Side-chain edits in a minibinder against THEM4

The target was the acyl-coenzyme A thioesterase THEM4 from Desulfocapsaceae.

Target sequence: MKKEAVIQSPGSHDGCVVCGRNNPFSLGLQFYSTGAEGVEGSFVGGPHLQGYAGILHGGVISAVLDSAMVHCLLQRNIKAVTADLRVRFLHSIPCSSQVTIRAWLTCAVSTLYEVKAEAWVDGRRMAKAQAKFMQSEDVE

Starting minibinder, 87 residues: SPLERAVYEAARELARQIAAHGPDSPQAARAAEQVLFNMLTKFEPPWDEEQTAAVAREKFRRMYEMIATFPEPVQRVLRRLMAERQQ

This is the structural model for those sequences.
């Protein structure tokens, strides 16, 4: 299955810890469209991303899930800020795993957007998230 | 319920902002966004429920049903905002 194209992020994300190109600590994660509503990306972890010894930090998982959800909006040219974020950690992820992240838009009303995301390792869902985003003209 | 109370409190705040600043004011718009945000939270499907078009349609149906219980000026603002995002 071919991915469409790498989703372009605005210059305000150049310093992003997940997707930023001008942040030396960034994961450099790229997201690809899986259709009008969804995106997918992947990364391989490492010991520098651990929380408990050998286990991927939950905050890193949360940041990656949030970034995927933001990219669902970015592919539609919607600039938005996270208004709430909920993450459920289903299984510990070894810090050196190859992690696949999927996100998809589930609701749009006025300037509000609901998005969901999941983290997968070896065909198993390891974490899931949902968030509400508010469109903002002030994030450029 | 606490979620239902939060929606009605936001709707009352919207009514106050419409009365004070008009239905097209930035203040009314911000208050309306809070009503919509609270309704999205109230009608959130269970986390393990599959996301389908039918689930989404039922969620919006319930939101419109609740909007119909609000004062008419509040209903007009909310319906307008919801329609702007539907094609």
């Amino acid at each position: 299955m071919k991915k469409e194209a790498v989703i372009q992020s605005p210059g305000s994300h150049d310093g992003c810890v997940v997707c930023g190109r001008n942040n030396p600590f960034s994961l450099g994660l790229q997201f690809y469209s899986t259709g009008a509503e969804g995106v997918e990306g992947s990364f391989v972890g490492g010991p520098h991303l651990q929380g408990y010894a050998g286990i991927l930090h939950g905050g890193v998982i949360s940041a990656v899930l949030d970034s995927a959800m933001v990219h669902c909006l970015l592919q539609r040219n919607i600039k938005a800020v996270t208004a709430d974020l909920r993450v459920r950690f289903l299984h510990s992820i070894p810090c050196s795993s190859q992690v696949t992240i999927r996100a998809w838009l589930t609701c749009a009303v006025s300037t509000l957007y609901e998005v969901k995301a999941e983290a997968w390792v070896d065909g198993r869902r390891m974490a899931k998230a949902q968030a509400k985003f508010m469109q903002s003209e002030d994030v450029e | 319920s606490p979620l239902e109370r939060a929606v009605y409190e936001a709707a009352r705040e919207l009514a106050r902002q419409i009365a004070a600043h008009g239905p097209d004011s930035p203040q009314a718009a911000r208050a309306a966004e809070q009503v919509l945000f609270n309704m999205l939270t109230k009608f959130e499907p269970p986390w393990d429920e599959e996301q389908t078009a039918a689930v989404a349609r039922e969620k919006f149906r319930r939101m419109y049903e609740m909007i119909a219980t609000f004062p008419e000026p509040v209903q007009r603002v909310l319906r307008r905002l919801m329609a702007e995002r539907q094609q």

All structures and binding changes came from a model's prediction of each variant's interface, and none was measured.

The first mutant changed T to Q at position 41, in the binder's second helix, and was predicted to be severely damaging. T41 had formed a hydrogen bond with target K132, and with glutamine the model could not place the binder reliably. Glutamine can also form hydrogen bonds, so its greater length may have been the difficulty.

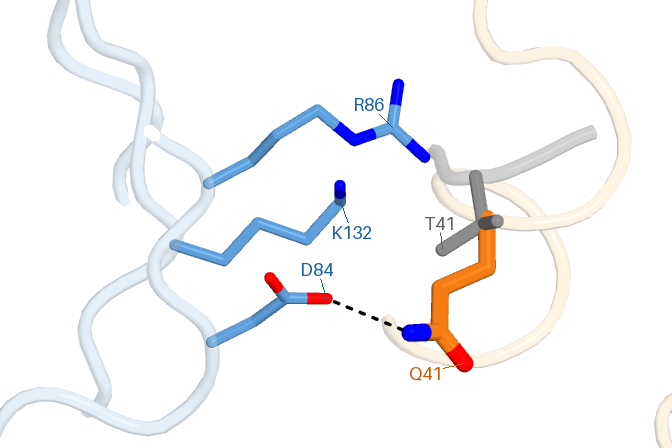
T to Q at binder position 41, with the old side chain in gray, the new one in orange, and target D84, R86 and K132 in blue. These views use one predicted model apiece and draw its polar contacts as dashes; some don't hold up in repeat predictions, and the text doesn't count them.

Changing E to I at position 44, in a binder loop, sent computed binding sharply down. The glutamate had made salt bridges with target R86 and K132 and a hydrogen bond with Q130. Isoleucine can supply neither interaction, which probably explains why no dependable complex emerged.

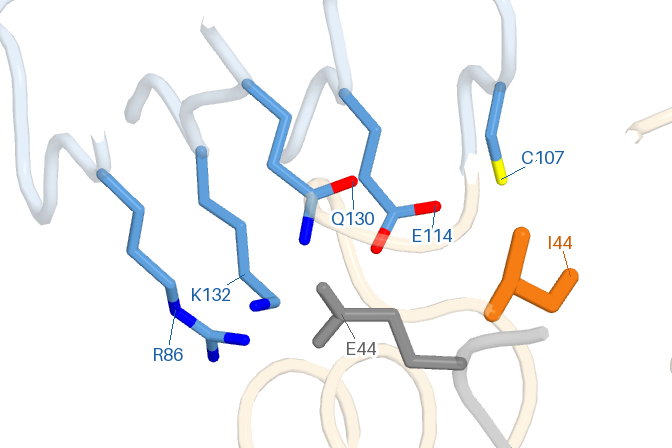
E to I at position 44, laid onto the incumbent's pose beside target R86, E114, Q130 and K132.

The next mutant combined L to K at position 40, in the second helix, with K to R at position 59, in the third, and was computed to be highly unfavorable. Binder L40 had rested against target V109, L112, E114 and K132, while binder K59 had paired with target E114. The mutant's placement was uncertain. A charge in leucine's partly nonpolar site was a plausible cause, although this mutant alone could not separate the edits.

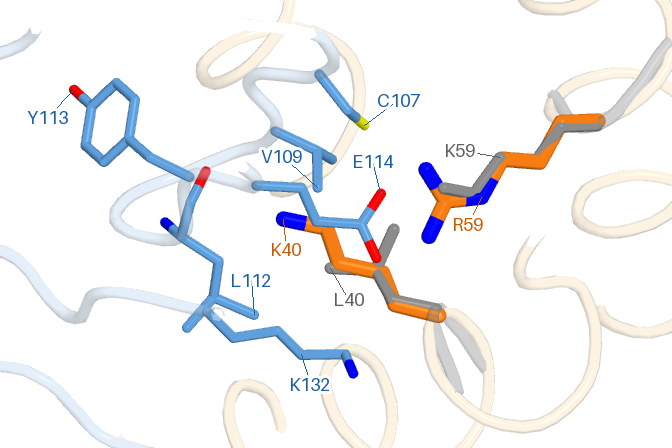
L to K at position 40 and K to R at position 59, laid onto the incumbent's pose near target V109, L112, E114 and K132.

With M to W at position 82, in the fourth helix, the design was far less likely to bind, by the model. Methionine had lain against target V109, and the mutant had no well-defined binding mode. The rigid indole may have been too bulky for a space that suited a flexible chain.

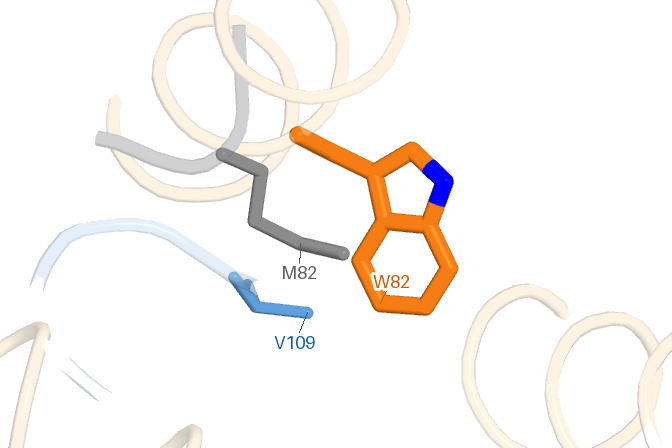
M to W at position 82, next to target V109.

An edit of F to E at position 37, in the second helix, was predicted to impair binding greatly. The ring had packed against target K132. Although glutamate might have paired with that lysine, the model found no convincing arrangement, suggesting that nonpolar contact mattered more here than complementary charge.

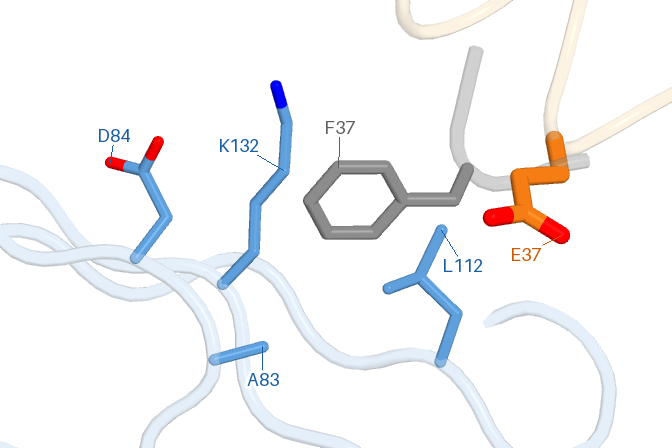
F to E at position 37, with target A83, D84, L112 and K132.

Changing R to N at position 85, in the loop after the fourth helix, was predicted to be advantageous. Arginine had contacted target V109 and S110 and formed a hydrogen bond with Y113. Asparagine gave up V109, kept the other contacts and added hydrogen bonding to the S110 backbone, including a bond between the two main chains. The shorter residue probably let the loop settle closer to the target. This mutant became the incumbent, and its edit was carried forward.

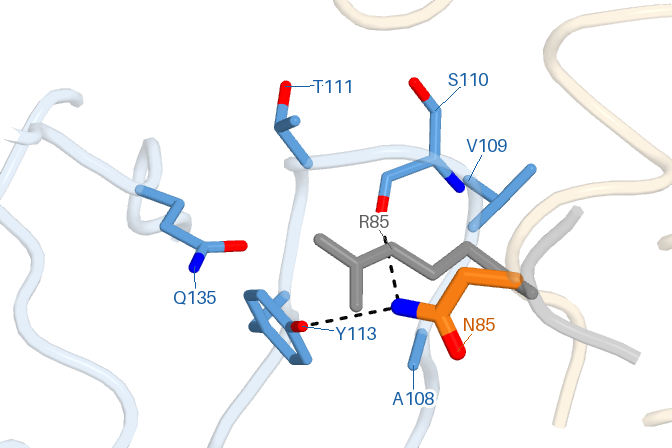
R to N at position 85, with target V109, S110 and Y113.

Two loop edits, D to Q at position 48 and Q to I at position 86, were together computed to be unfavorable. The salt bridge from binder D48 to target K128 gave way to a glancing contact. Binder Q86 had only brushed target A108 and V109, and isoleucine found no consistent partner. Loss of the charge pair seemed the likelier cause, though neither edit was tried alone.

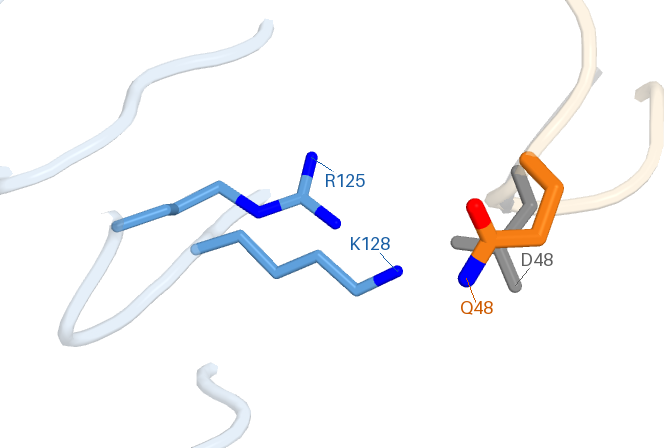
D to Q at position 48, near target R125 and K128.

With F to K at position 37, computed binding fell steeply. In the incumbent, the phenylalanine sat against target A83, L112 and K132, whereas the mutant could not be positioned with confidence. Lysine presumably sacrificed that packing while bringing a positive charge near target K132.

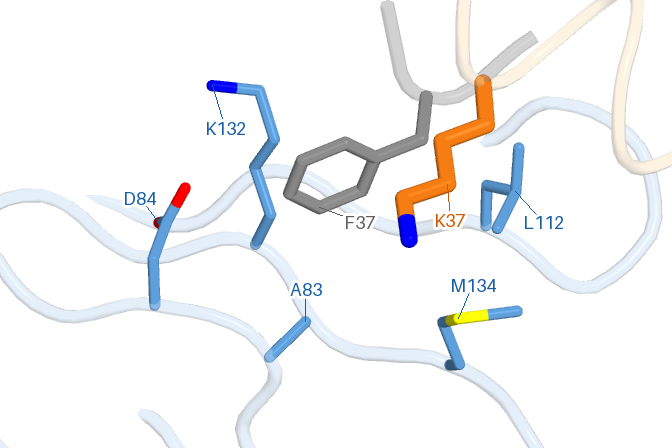
F to K at position 37, among target A83, L112, K132 and M134.

The charge reversal E to K at position 44 was predicted to be damaging. Glutamate had bridged to target R86 and K132, despite lying near the target's acidic E114. Lysine lost both bridges, faced the like charge of R86, and touched target Q130 without the former hydrogen bond. Binder W47 also lost contact with target V87. Together with the isoleucine mutant, this pointed to a preference for an acid here.

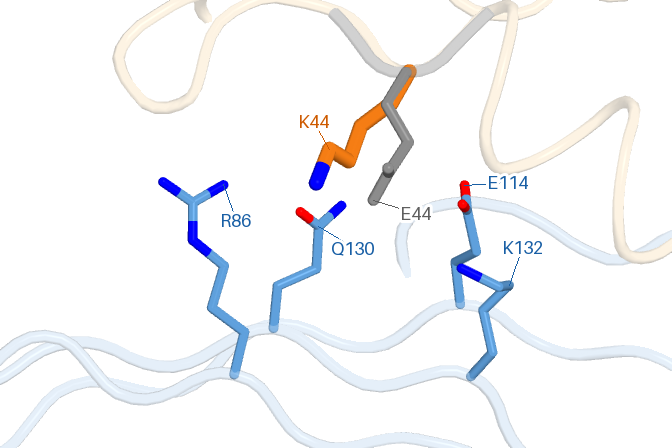
E to K at position 44, with target R86, E114, Q130 and K132.

A mutant carrying F to H at position 37 was much less likely to bind, by the model. Phenylalanine's fit against target A83, L112 and K132 was replaced by an unresolved interface. Histidine is aromatic but smaller and more polar, so a ring alone appeared insufficient.

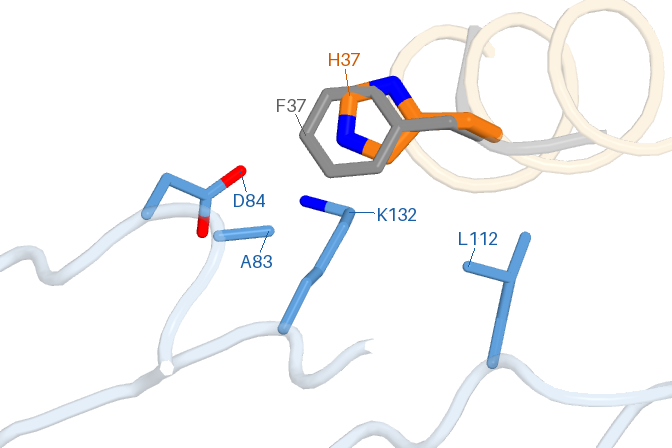
F to H at position 37, beside target A83, D84, L112 and K132.

Pairing F to V at position 37 with E to L at position 84, in the fourth helix, was predicted to impair binding severely. Binder E84 had only grazed target S110, whereas binder F37 had been well engaged, and the mutant yielded no trustworthy complex. Valine may have been too short to replace the ring, but a contribution from position 84 could not be excluded.

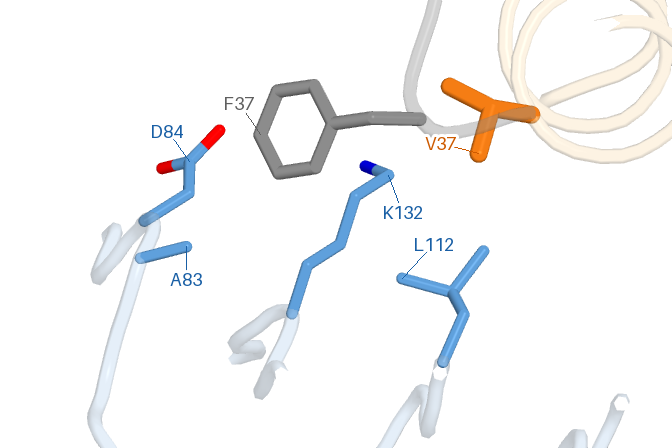
F to V at position 37, with target A83, D84, L112 and K132.

The edit K to Y at position 59 was computed to be strongly unfavorable. Lysine had formed a salt bridge with target E114, and with tyrosine the binder's location became uncertain. A bulky, neutral ring was probably a poor partner for that carboxylate.

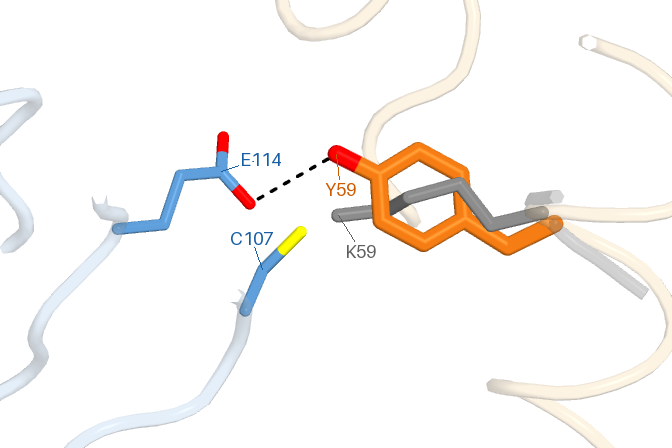
K to Y at position 59, near target C107 and E114.

With F to Q at position 60, in the third helix, computed binding went down. Phenylalanine had covered target C107 and V109, while glutamine made no lasting contact with the target. This small nonpolar patch appeared to need a hydrophobic partner.

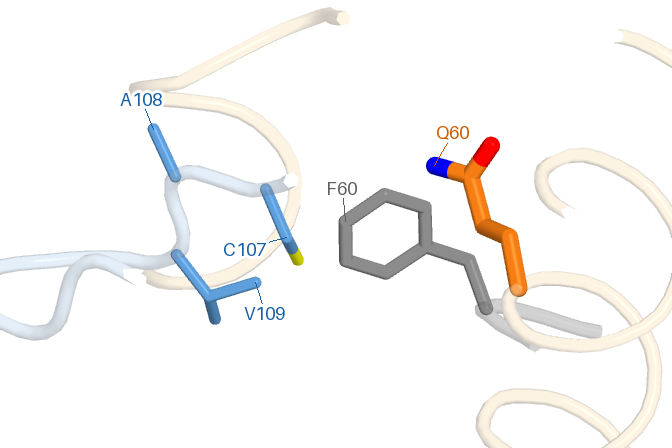
F to Q at position 60, with target C107, A108 and V109.

Changing L to H at position 36, in the second helix, was predicted to be very damaging. Leucine had made only marginal contact with target S110 and L112, yet the mutant could not be placed reliably. Those slight contacts did not explain so large an effect.

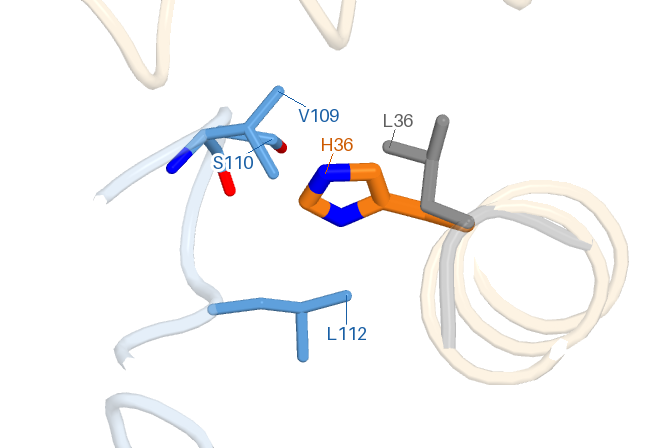
L to H at position 36, laid onto the incumbent's pose near target V109, S110 and L112.

An edit of N to W at position 85 left the design less likely to bind, by the model. Tryptophan leaned on target A108 and V109 and bonded to the A108 backbone, but asparagine's hydrogen bonds with target S110 and Y113 disappeared. The new contacts apparently did not compensate for that polar network.

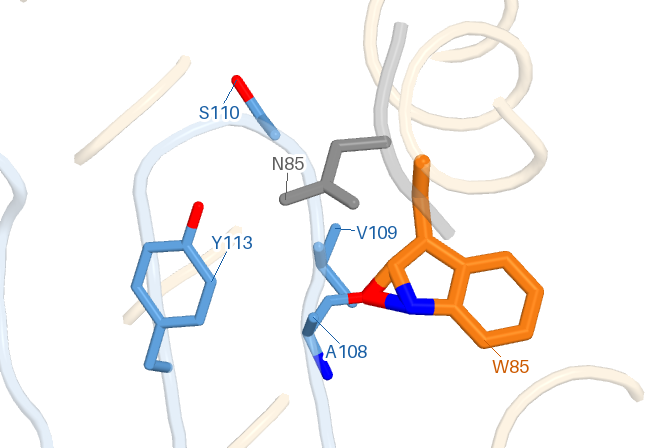
N to W at position 85, with target A108, V109, S110 and Y113.

A mutant with F to S at position 37 was computed to be far less favorable than the incumbent. The ring had contacted target A83, L112 and K132, and serine gave no credible complex, probably because it was too small and polar to cover that surface. Taken with the glutamate, lysine, histidine and valine mutants, this suggested that the site needed both size and hydrophobicity.

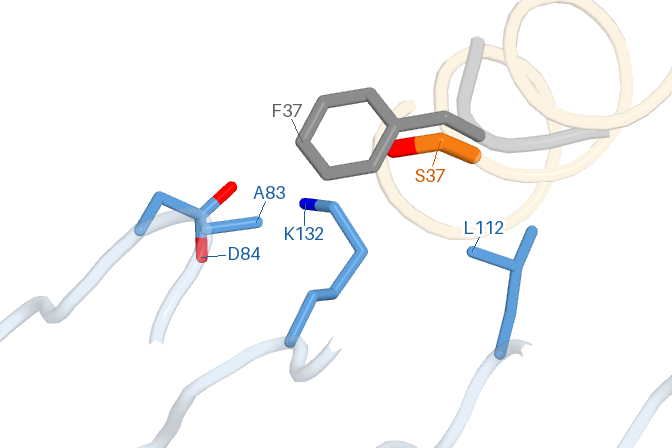
F to S at position 37, with target A83, D84, L112 and K132.

Made on its own, K to R at position 59 was predicted to improve binding greatly. Arginine kept the salt bridge with target E114, while binder L40 lost its contact with that residue. The guanidinium group may have met the carboxylate with better geometry, though the contacts did not account for the size of the gain. The result also suggested that lysine at position 40 had been the harmful edit when the two were combined, albeit in a slightly different background. This design, carrying R59 and N85, became the incumbent.

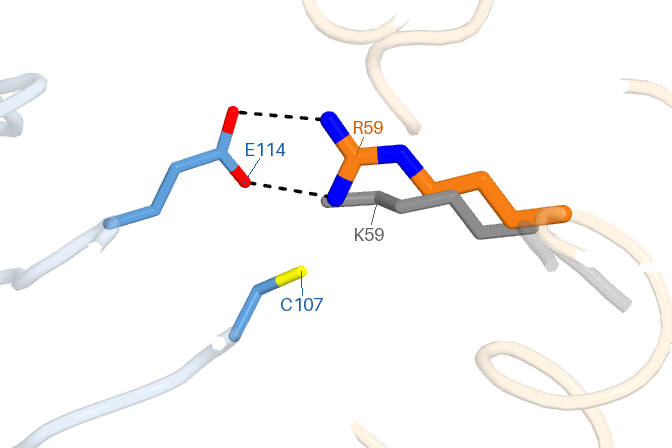
K to R at position 59, near target C107 and E114.

The combination of E to R at position 33, in the second helix, and L to R at position 81, in the fourth, was computed to be favorable. Binder position 33 lost a hydrogen bond to target T111, kept its contact with M134 and gained one with L112. Binder L81 had scarcely reached target S110, whereas arginine formed hydrogen bonds with both S110 and T111. Binder F37 also gained contact with target M134. The long side chains may have helped through their reach, but neither edit could be credited alone. Both entered the incumbent.

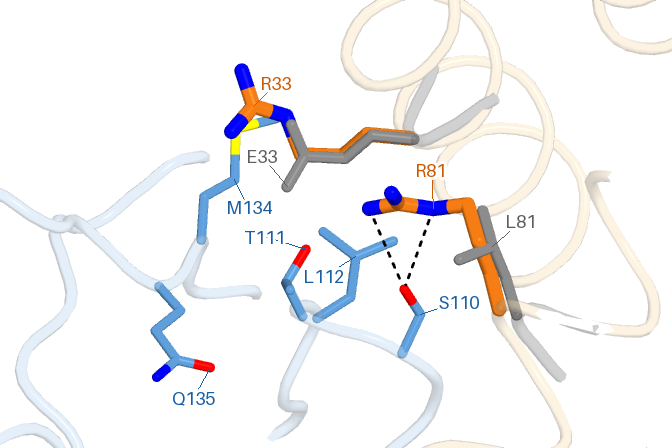
E to R at position 33 and L to R at position 81, with target S110, T111, L112 and M134.

The loop edit W to F at position 47 was predicted to be tolerated, with essentially no change. Both rings lay against target R86, R88, K128, A129 and Q130, suggesting that either could cover this surface. A backbone hydrogen bond with target K116 was lost, as was the bond from binder Q87 to target R76, while binder D48 gained a salt bridge with target R88. The incumbent was retained.

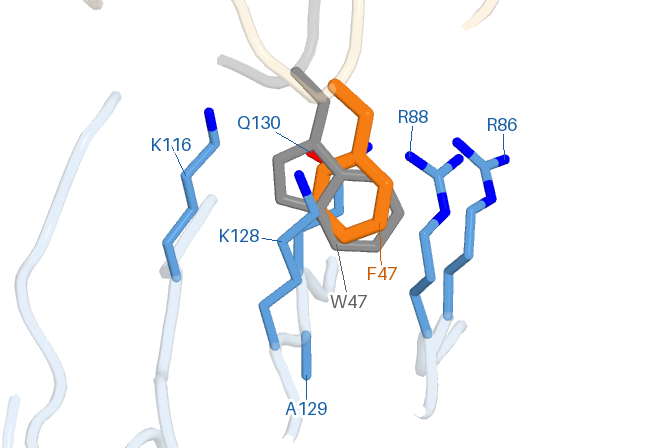
W to F at position 47, with target R86, R88, K116, K128, A129 and Q130.

The best design carried R33, R59, R81 and N85 and was far more likely to bind than the start, by the model.

Final sequence: SPLERAVYEAARELARQIAAHGPDSPQAARAARQVLFNMLTKFEPPWDEEQTAAVARERFRRMYEMIATFPEPVQRVLRRRMAENQQ

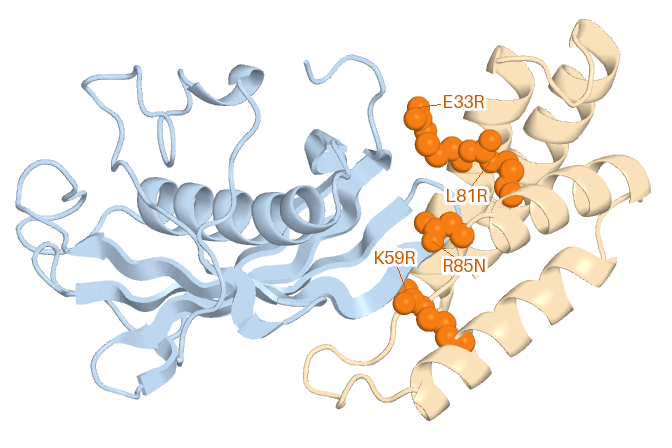
The final complex, with the target in pale blue, the binder in pale orange and side chains that differ from the start as orange spheres.

Overall, the predictions favored hydrophobic packing supported by matched charges. Binder position 37 called for phenylalanine against target A83, L112, K132 and M134, accompanied by leucines at binder positions 36 and 40. Binder F60 and M82 covered target V109, and either tryptophan or phenylalanine served at position 47. Acids at binder positions 44 and 48 suited target R86, K132 and K128, threonine at 41 bonded to target K132, and arginine at 59 was the preferred partner for target E114. Around target S110 and T111, the model favored asparagine at 85 and arginine at 81, the latter tested only alongside arginine at 33. It disfavored polar or charged replacements at the hydrophobic positions, removal or reversal of the paired charges, and bulkier side chains at positions 41, 82 and 85.